# Side-chain changes in a minibinder against a MerR family regulator

The target was a MerR family transcriptional regulator from Pseudomonadota.

Target sequence: MFSIGELSKSSGVKVPTIRYYEQIGLLEPTDRSQGNQRRYEAEGLKRLTFIKHARDLGFSLDGIRSLLQLSQQEGKACRKATAIVQEHLTDVQKRIQKLQRLESELDRMLDCHENCKAQCSVLESLSDHSHCLSEH

Starting minibinder sequence: QSPQFQRALRLIREAPDRPNGLQGAREAIAAVRAYLEDRIREKGVPGPRARRILQQLAEAGERMLRGAQDLDDPEAAMANAGIEIYAAMDAL

Predicted complex (target, then binder):
């Protein structure tokens, strides 16, 4: 049995964050009816550790909720969990593409100074987006 | 918990999913500030502690506003800041 303070220390998750996860239903203490103290079993630590790891990988809290629900099922839950991970991978790939487009635009701004020829073309390109930048 | 608390919690949770993330952040921050000001008055919180808590909200709120404009992952940046805003709300 863990207190909320012991759970925080063991997981590396701060107490207010643990309380937030309780408020939104991701984590529940094992026994809340024993007065006002929150108590957790080893399963609570495992669940919190899972939540922390998934957050570190960039999963949304809704995605984590879906994965936690599936971990309690047998059989075909693996297929559904795989779909959630696939969707997250697709989102990560889209963000990589967005950052690559941004990189290309900055490169063109640096190249554009030779074509604009007036002043510091970097500052001028920032002032007039349409002059030297291509569409995306 | 009070209806004001529940409204503030809902706004924190939902702000990252809104089409206008800046408006969502502003509404969440305002709701939490209103809740904290009422709790400070209700509980008679000493001035130095009240200032510290409201400053924590201001700092977390600023991170949420910047998170709404994050070029990589605004939803995640806002969600992380939202947890900090909740920490300020949970202080009382």
């Amino acid at each position: 049995m863990f207190s909320i303070g012991e759970l925080s220390k063991s997981s590396g998750v701060k107490v207010p964050t643990i309380r937030y996860y309780e408020q939104i239903g991701l984590l529940e203490p094992t026994d809340r009816s024993q007065g006002n103290q929150r108590r957790y079993e080893a399963e609570g630590l495992k669940r919190l550790t899972f939540i922390k790891h998934a957050r570190d990988l960039g999963f949304s809290l809704d995605g984590i909720r879906s994965l936690l629900q599936l971990s309690q099922q047998e059989g075909k839950a693996c297929r559904k969990a795989t779909a959630i991970v696939q969707e997250h991978l697709t989102d990560v790939q889209k963000r990589i593409q967005k950052l690559q487009r941004l990189e290309s635009e900055l490169d063109r701004m640096l190249d554009c100074h030779e074509n604009c020829k007036a002043q510091c073309s970097v500052l001028e390109s920032l002032s007039d987006h349409s002059h030297c930048l291509s569409e995306h | 918990q009070s209806p004001q608390f529940q409204r503030a919690l809902r706004l924190i949770r939902e702000a990252p999913d809104r089409p206008n993330g800046l408006q969502g952040a502003r509404e969440a921050i305002a709701a939490v500030r209103a809740y904290l000001e009422d709790r400070i008055r209700e509980k008679g919180v000493p001035g130095p502690r009240a200032r510290r808590i409201l400053q924590q909200l201001a700092e977390a709120g600023e991170r949420m506003l910047r998170g709404a404009q994050d070029l990589d992952d605004p939803e995640a940046a806002m969600a992380n800041a939202g947890i900090e805003i909740y920490a300020a709300m949970d202080a009382l």

All structures and binding effects described here were computed, not measured.

## Trial 1. Asp73Leu/Ala79Lys

The binder's loop residue Asp73 formed a salt bridge with target Arg95, while Ala79, in helix 4, grazed target Arg55. Asp73Leu/Ala79Lys was expected to be a far weaker binder than the starting design. No reliable pose emerged, but removing an acid and adding a base, each beside an arginine, plausibly spoiled the charge match.

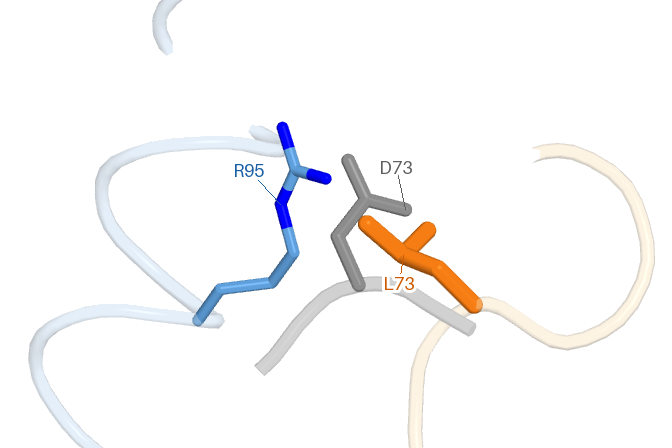
Asp73Leu beside target Arg95, with the old side chain gray, the new one orange and the target residue blue. In every panel, a dashed line is a polar contact in that particular model; only those that persist from model to model count as bonds in the text.

## Trial 2. Phe5Thr/Leu9Tyr

Phe5Thr/Leu9Tyr altered binder helix 1, where Phe5 brushed target Gln23 and Leu9 rested against target Tyr20. Predicted affinity fell sharply, leaving the starting design as the current lead. The variant could not be placed with confidence. Tyrosine may have crowded Tyr20, or threonine may have weakened the helix.

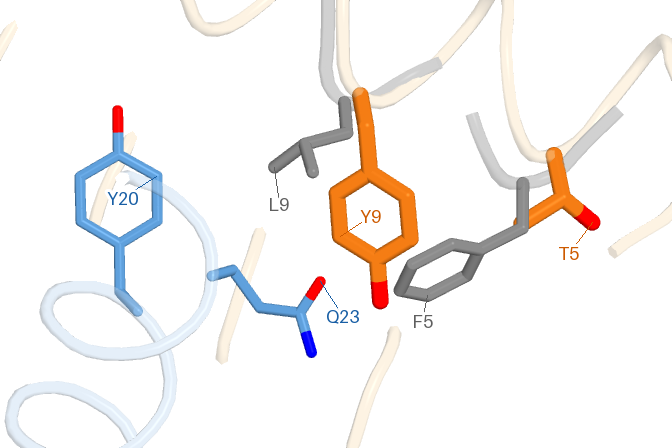
Phe5Thr/Leu9Tyr laid onto the earlier design's pose, near target Tyr20 and Gln23.

## Trial 3. Arg13Gln/Ala76Tyr

Binder Arg13 lay against target Ile24, whereas Ala76, in helix 4, had no lasting contact. Arg13Gln/Ala76Tyr was strongly favored by the calculation and became the current lead.

Gln13 still met Ile24. Tyr76 packed against target Arg55 and Gly58 and hydrogen-bonded to the Arg55 backbone, and binder Ile12 gained contact with target Tyr20. Glycine leaves room for a ring to approach the main chain, so the tyrosine probably filled unused space, although neither mutation was tested alone.

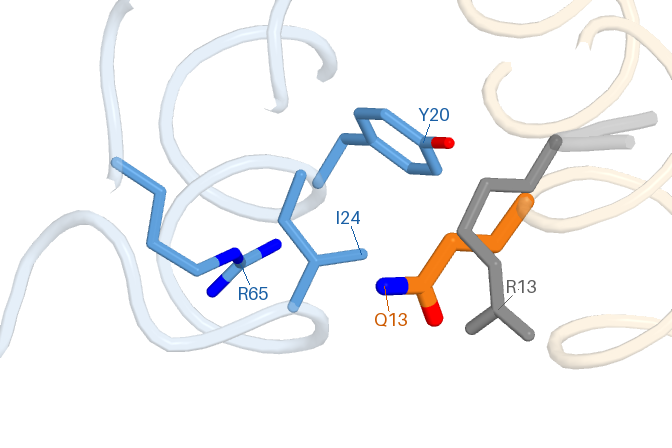
Arg13Gln with target Tyr20, Ile24 and Arg65.

## Trial 4. Tyr76Gly/Asp90Gly

Tyr76Gly/Asp90Gly removed the ring lying on target Arg55 and Gly58, along with the acid paired with target Arg19. It underperformed the current lead in silico by a wide margin and gave no dependable pose. Besides deleting those side chains, the flexible glycines may have loosened helix 4.

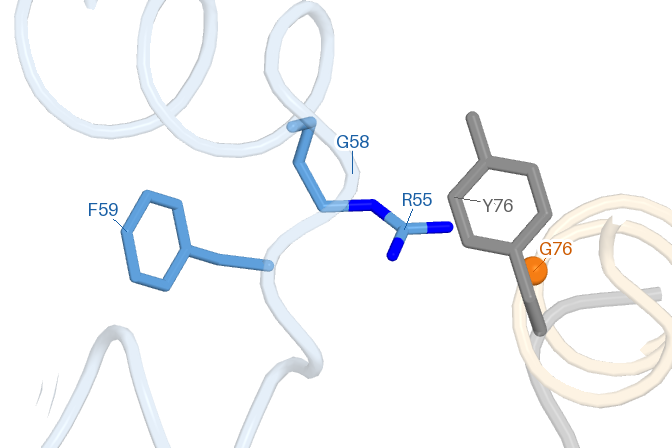
Tyr76Gly with target Arg55, Gly58 and Phe59.

## Trial 5. Gln6Met/Ala79Leu

Binder Gln6 only skimmed target Gln23, as Ala79 did target Arg55 and Leu61. With Gln6Met/Ala79Leu, predicted affinity fell.

Met6 stayed marginal, while Leu79 packed against Arg55 and Leu61. Binder Asp72 gained contact with target Leu99, but Ile12 lost target Tyr20. The added bulk may have shifted the binder, trading one contact for another.

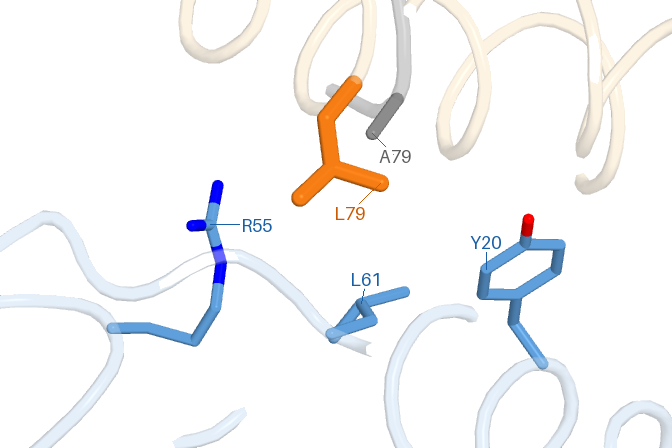
Ala79Leu among target Tyr20, Arg55 and Leu61.

## Trial 6. Ile83Tyr/Ala87Leu

In binder helix 4, Ile83 sat against target Thr17 and Tyr20, and Ala87 against target Pro16. Ile83Tyr/Ala87Leu was predicted to destabilize the complex severely. Its binding geometry was uncertain, but enlarging both side chains probably left too little room against the target helix.

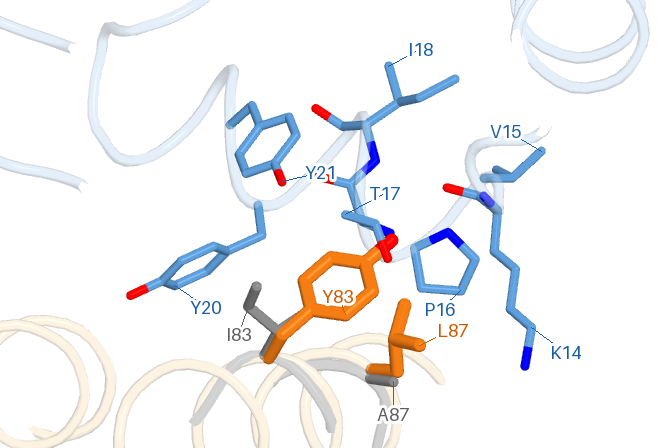
Ile83Tyr/Ala87Leu laid onto the earlier design's pose, near target Pro16, Thr17, Tyr20 and Tyr21.

## Trial 7. Asp17Asn/Tyr76Arg

Asp17Asn/Tyr76Arg neutralized a binder acid close to the like-charged target Asp62 and replaced the ring on target Arg55 and Gly58. The calculation disfavored the pair.

Asn17 hydrogen-bonded to Asp62, and Arg76 kept the bond to the Arg55 backbone but lacked the tyrosine's packing. That loss, perhaps with repulsion between the arginines, apparently outweighed any relief near Asp62.

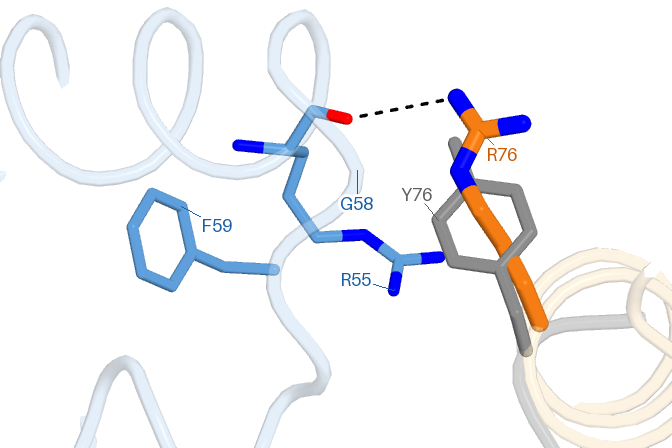
Tyr76Arg beside target Arg55, Gly58 and Phe59.

## Trial 8. Asp72Pro/Tyr76Arg

In the current lead, loop residue Asp72 formed a salt bridge with target Arg95, and Tyr76 covered target Arg55 and Gly58. Asp72Pro/Tyr76Arg was expected to be a much weaker binder. No trustworthy pose was obtained. The drop exceeded that in trial 7, suggesting an added cost from proline, which removes the charge and constrains the loop.

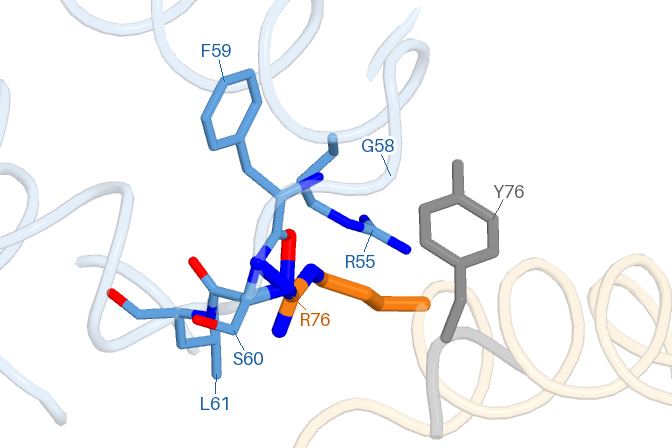
Tyr76Arg with target Arg55 and the stretch from Gly58 to Leu61.

## Trial 9. Asp72Val/Ala91Gln

Asp72Val/Ala91Gln replaced the same acid beside target Arg95, together with a helix 4 alanine that had no persistent contact. Predicted affinity rose, and both mutations were carried forward.

Val72 packed against target Arg95 and Leu99, while Gln91 found no stable partner. Valine probably suited the nonpolar surface formed by the leucine and the arginine's carbon chain, though an indirect contribution from Gln91 could not be excluded.

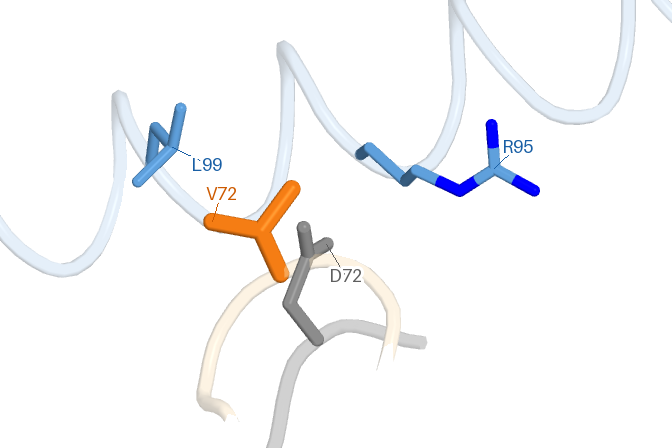
Asp72Val beside target Arg95 and Leu99.

## Trial 10. Gln6Tyr/Ile83Val

Binder Gln6 now made no consistent contact, while Ile83 still lay on target Thr17 and Tyr20. Gln6Tyr/Ile83Val was heavily disfavored by the calculation.

Tyr6 grazed target Gln23, and Val83 kept the isoleucine's partners. The shorter valine may have packed less snugly, but the contacts did not explain so large a loss.

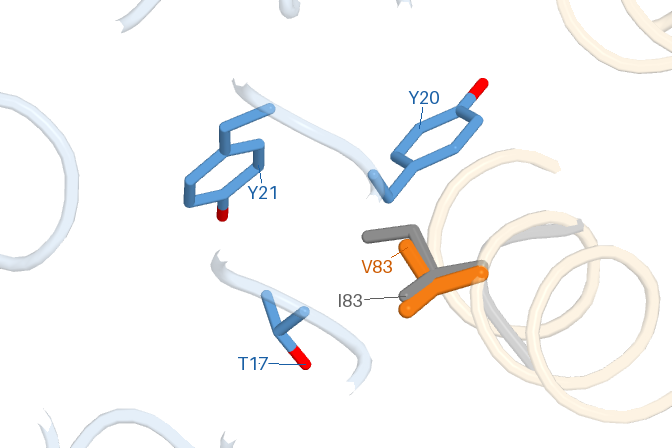
Ile83Val with target Thr17, Tyr20 and Tyr21.

## Trial 11. Gln13Val/Ala79Glu

Binder Gln13 leaned on target Ile24, and Ala79 scarcely reached target Arg55. Gln13Val/Ala79Glu outperformed the current lead in silico and replaced it.

Val13 packed against target Tyr20. Glu79 formed a salt bridge with Arg55, lay against target Ser60 and Leu61, and hydrogen-bonded to the Leu61 backbone. Glutamate's charge and reach seemed well suited here, although Val13 may have shared the credit. The gain came despite binder Glu75 approaching the like-charged target Asp62.

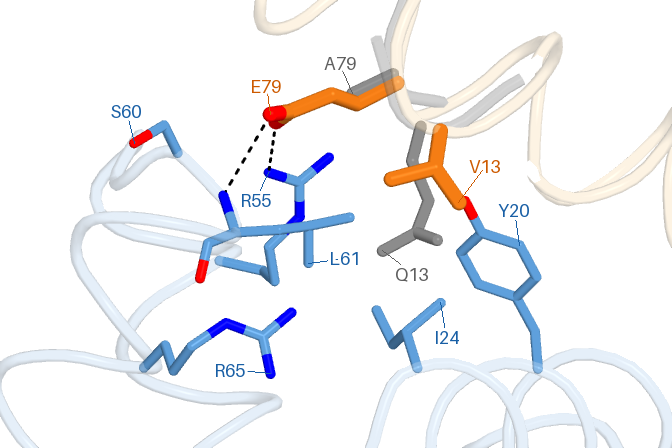
Gln13Val/Ala79Glu with target Tyr20, Ile24, Arg55, Ser60, Leu61 and Arg65.

## Trial 12. Leu9Lys/Glu79Asp

Leu9Lys/Glu79Asp replaced the leucine on target Tyr20 and Gln23 and shortened the acid spanning target Arg55, Ser60 and Leu61. Predicted affinity fell steeply.

Lys9 retained only Gln23, and Asp79 kept its salt bridge and backbone bond but lost Ser60. Binder Ile12 and Tyr86 parted from target Tyr20 and Arg19, respectively. New contacts, from binder Val72's backbone to target Arg95 and from Glu75 to Ser60, apparently could not offset the lost packing.

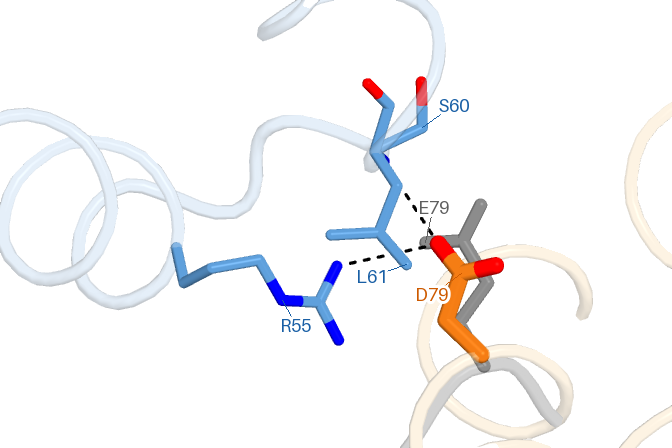
Glu79Asp beside target Arg55, Ser60 and Leu61.

## Trial 13. Tyr76Leu/Ile83Met

Binder Tyr76 engaged target Arg55 and Gly58, and Ile83 met target Thr17 and Tyr20. Tyr76Leu/Ile83Met was predicted to destabilize the complex.

Leu76 touched only Gly58. Met83 kept Tyr20 but exchanged Thr17 for target Tyr21 and Leu61, and binder Phe5 settled against target Gln23. Losing the packing and hydrogen bond at Arg55 probably cost more than these additions returned.

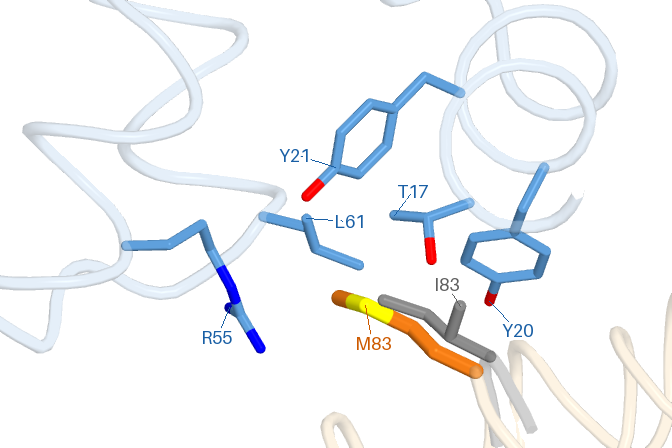
Ile83Met among target Thr17, Tyr20, Tyr21, Arg55 and Leu61.

## Trial 14. Glu79Asp/Ile83Tyr

Glu79Asp/Ile83Tyr shortened the acid at target Arg55, Ser60 and Leu61 and enlarged the residue on target Thr17 and Tyr20. The variant greatly underperformed in silico.

Asp79 held only Arg55. Tyr83 kept the old partners, added target Tyr21, and hydrogen-bonded to Tyr21 and Arg55. Despite those bonds, the ring may have strained the fit, while aspartate probably had too little reach to adjust.

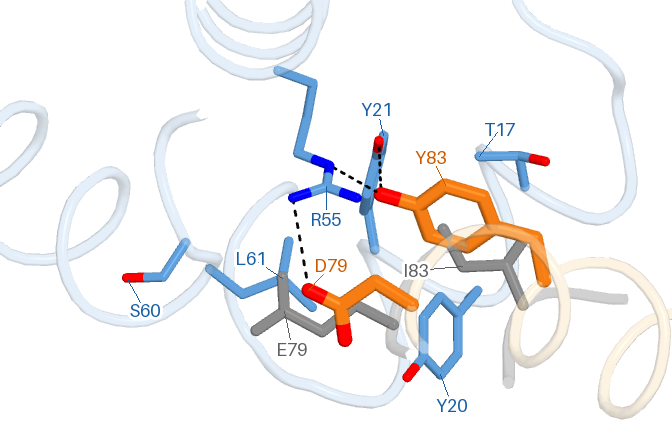
Glu79Asp/Ile83Tyr with target Thr17, Tyr20, Tyr21, Arg55, Ser60 and Leu61.

## Trial 15. Leu71Arg/Asn80His

The binder's loop residue Leu71 lightly touched target Lys98 and Leu102, and Asn80 hydrogen-bonded to target Arg55. Leu71Arg/Asn80His was expected to be a weaker binder.

Arg71 formed a salt bridge with target Glu105, but His80 hardly met Arg55. Ion pairs open to water often contribute little, so the new bridge may not have repaid the lost hydrogen bond.

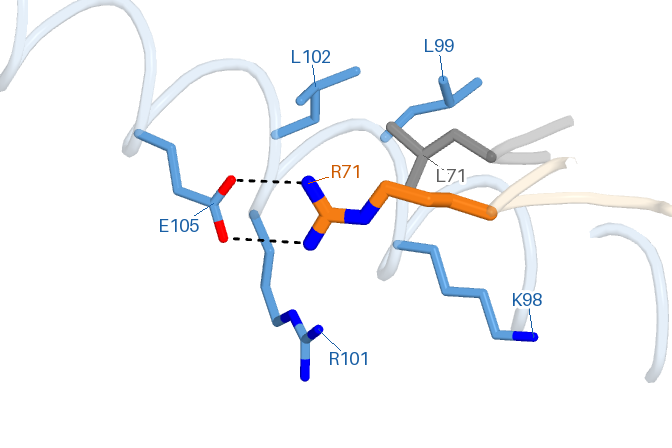
Leu71Arg near target Lys98, Leu102 and Glu105.

## Trial 16. Ile12Trp/Val72Phe

Ile12Trp/Val72Phe put aromatic rings where binder Ile12 met target Tyr20 and Val72 met target Arg95 and Leu99. The calculation strongly disfavored it.

Trp12 made no lasting contact, whereas Phe72 kept the valine's partners. Binder Asp17 and Glu75 no longer lay near target Asp62. Tryptophan may have been too large for its site, pushing that side of the binder away.

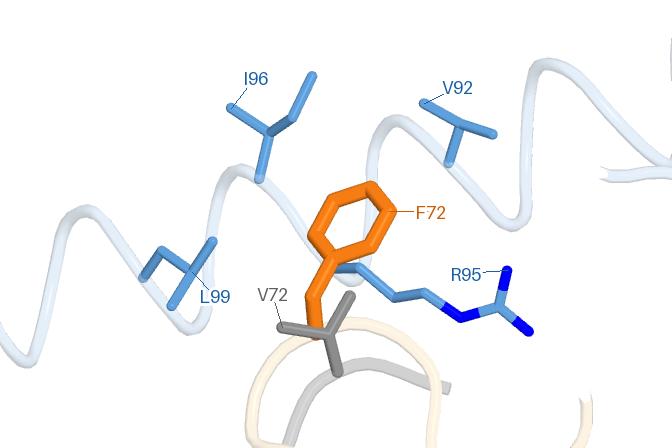
Val72Phe among target Val92, Arg95, Ile96 and Leu99.

## The final design and what the target favors

The best design came from trial 11. It carried Arg13Val/Asp72Val/Ala76Tyr/Ala79Glu/Ala91Gln, had a confidently modeled interface, and was expected to be a far stronger binder than the start.

Final sequence: QSPQFQRALRLIVEAPDRPNGLQGAREAIAAVRAYLEDRIREKGVPGPRARRILQQLAEAGERMLRGAQDLVDPEYAMENAGIEIYAAMDQL

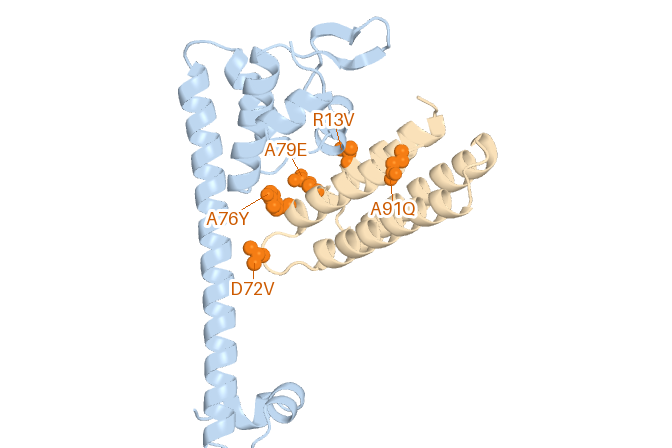
The final complex, with the target pale blue, the binder pale orange and side chains that differ from the start as orange spheres.

Because mutations came in pairs, preferences at single positions remain inferences. Around target Arg55 and the neighboring loop, the predictions favored a hydrogen-bonding ring at binder position 76, a long acid at 79 and asparagine at 80. Around target Tyr20, they favored moderately sized aliphatic side chains, namely binder Leu9, Ile12, Val13 and Ile83. Binder Tyr86 extended this patch, the small Ala87 met target Pro16, and Asp90 paired with target Arg19. In the binder's loop, a compact hydrophobic residue at 72 suited target Arg95 and Leu99, while an acid at 73 supplied the salt bridge to Arg95.

The predictions disfavored variants that enlarged binder positions 9, 12 or 87, replaced Tyr76, Asn80 or Ile83, shortened Glu79, placed positive charge near target Arg55, or introduced glycines into helix 4 or proline at 72. New contacts often failed to raise predicted affinity when established ones were lost. Binder Asp17 and Glu75 remained close to target Asp62, and the value of neutralizing either alone was untested.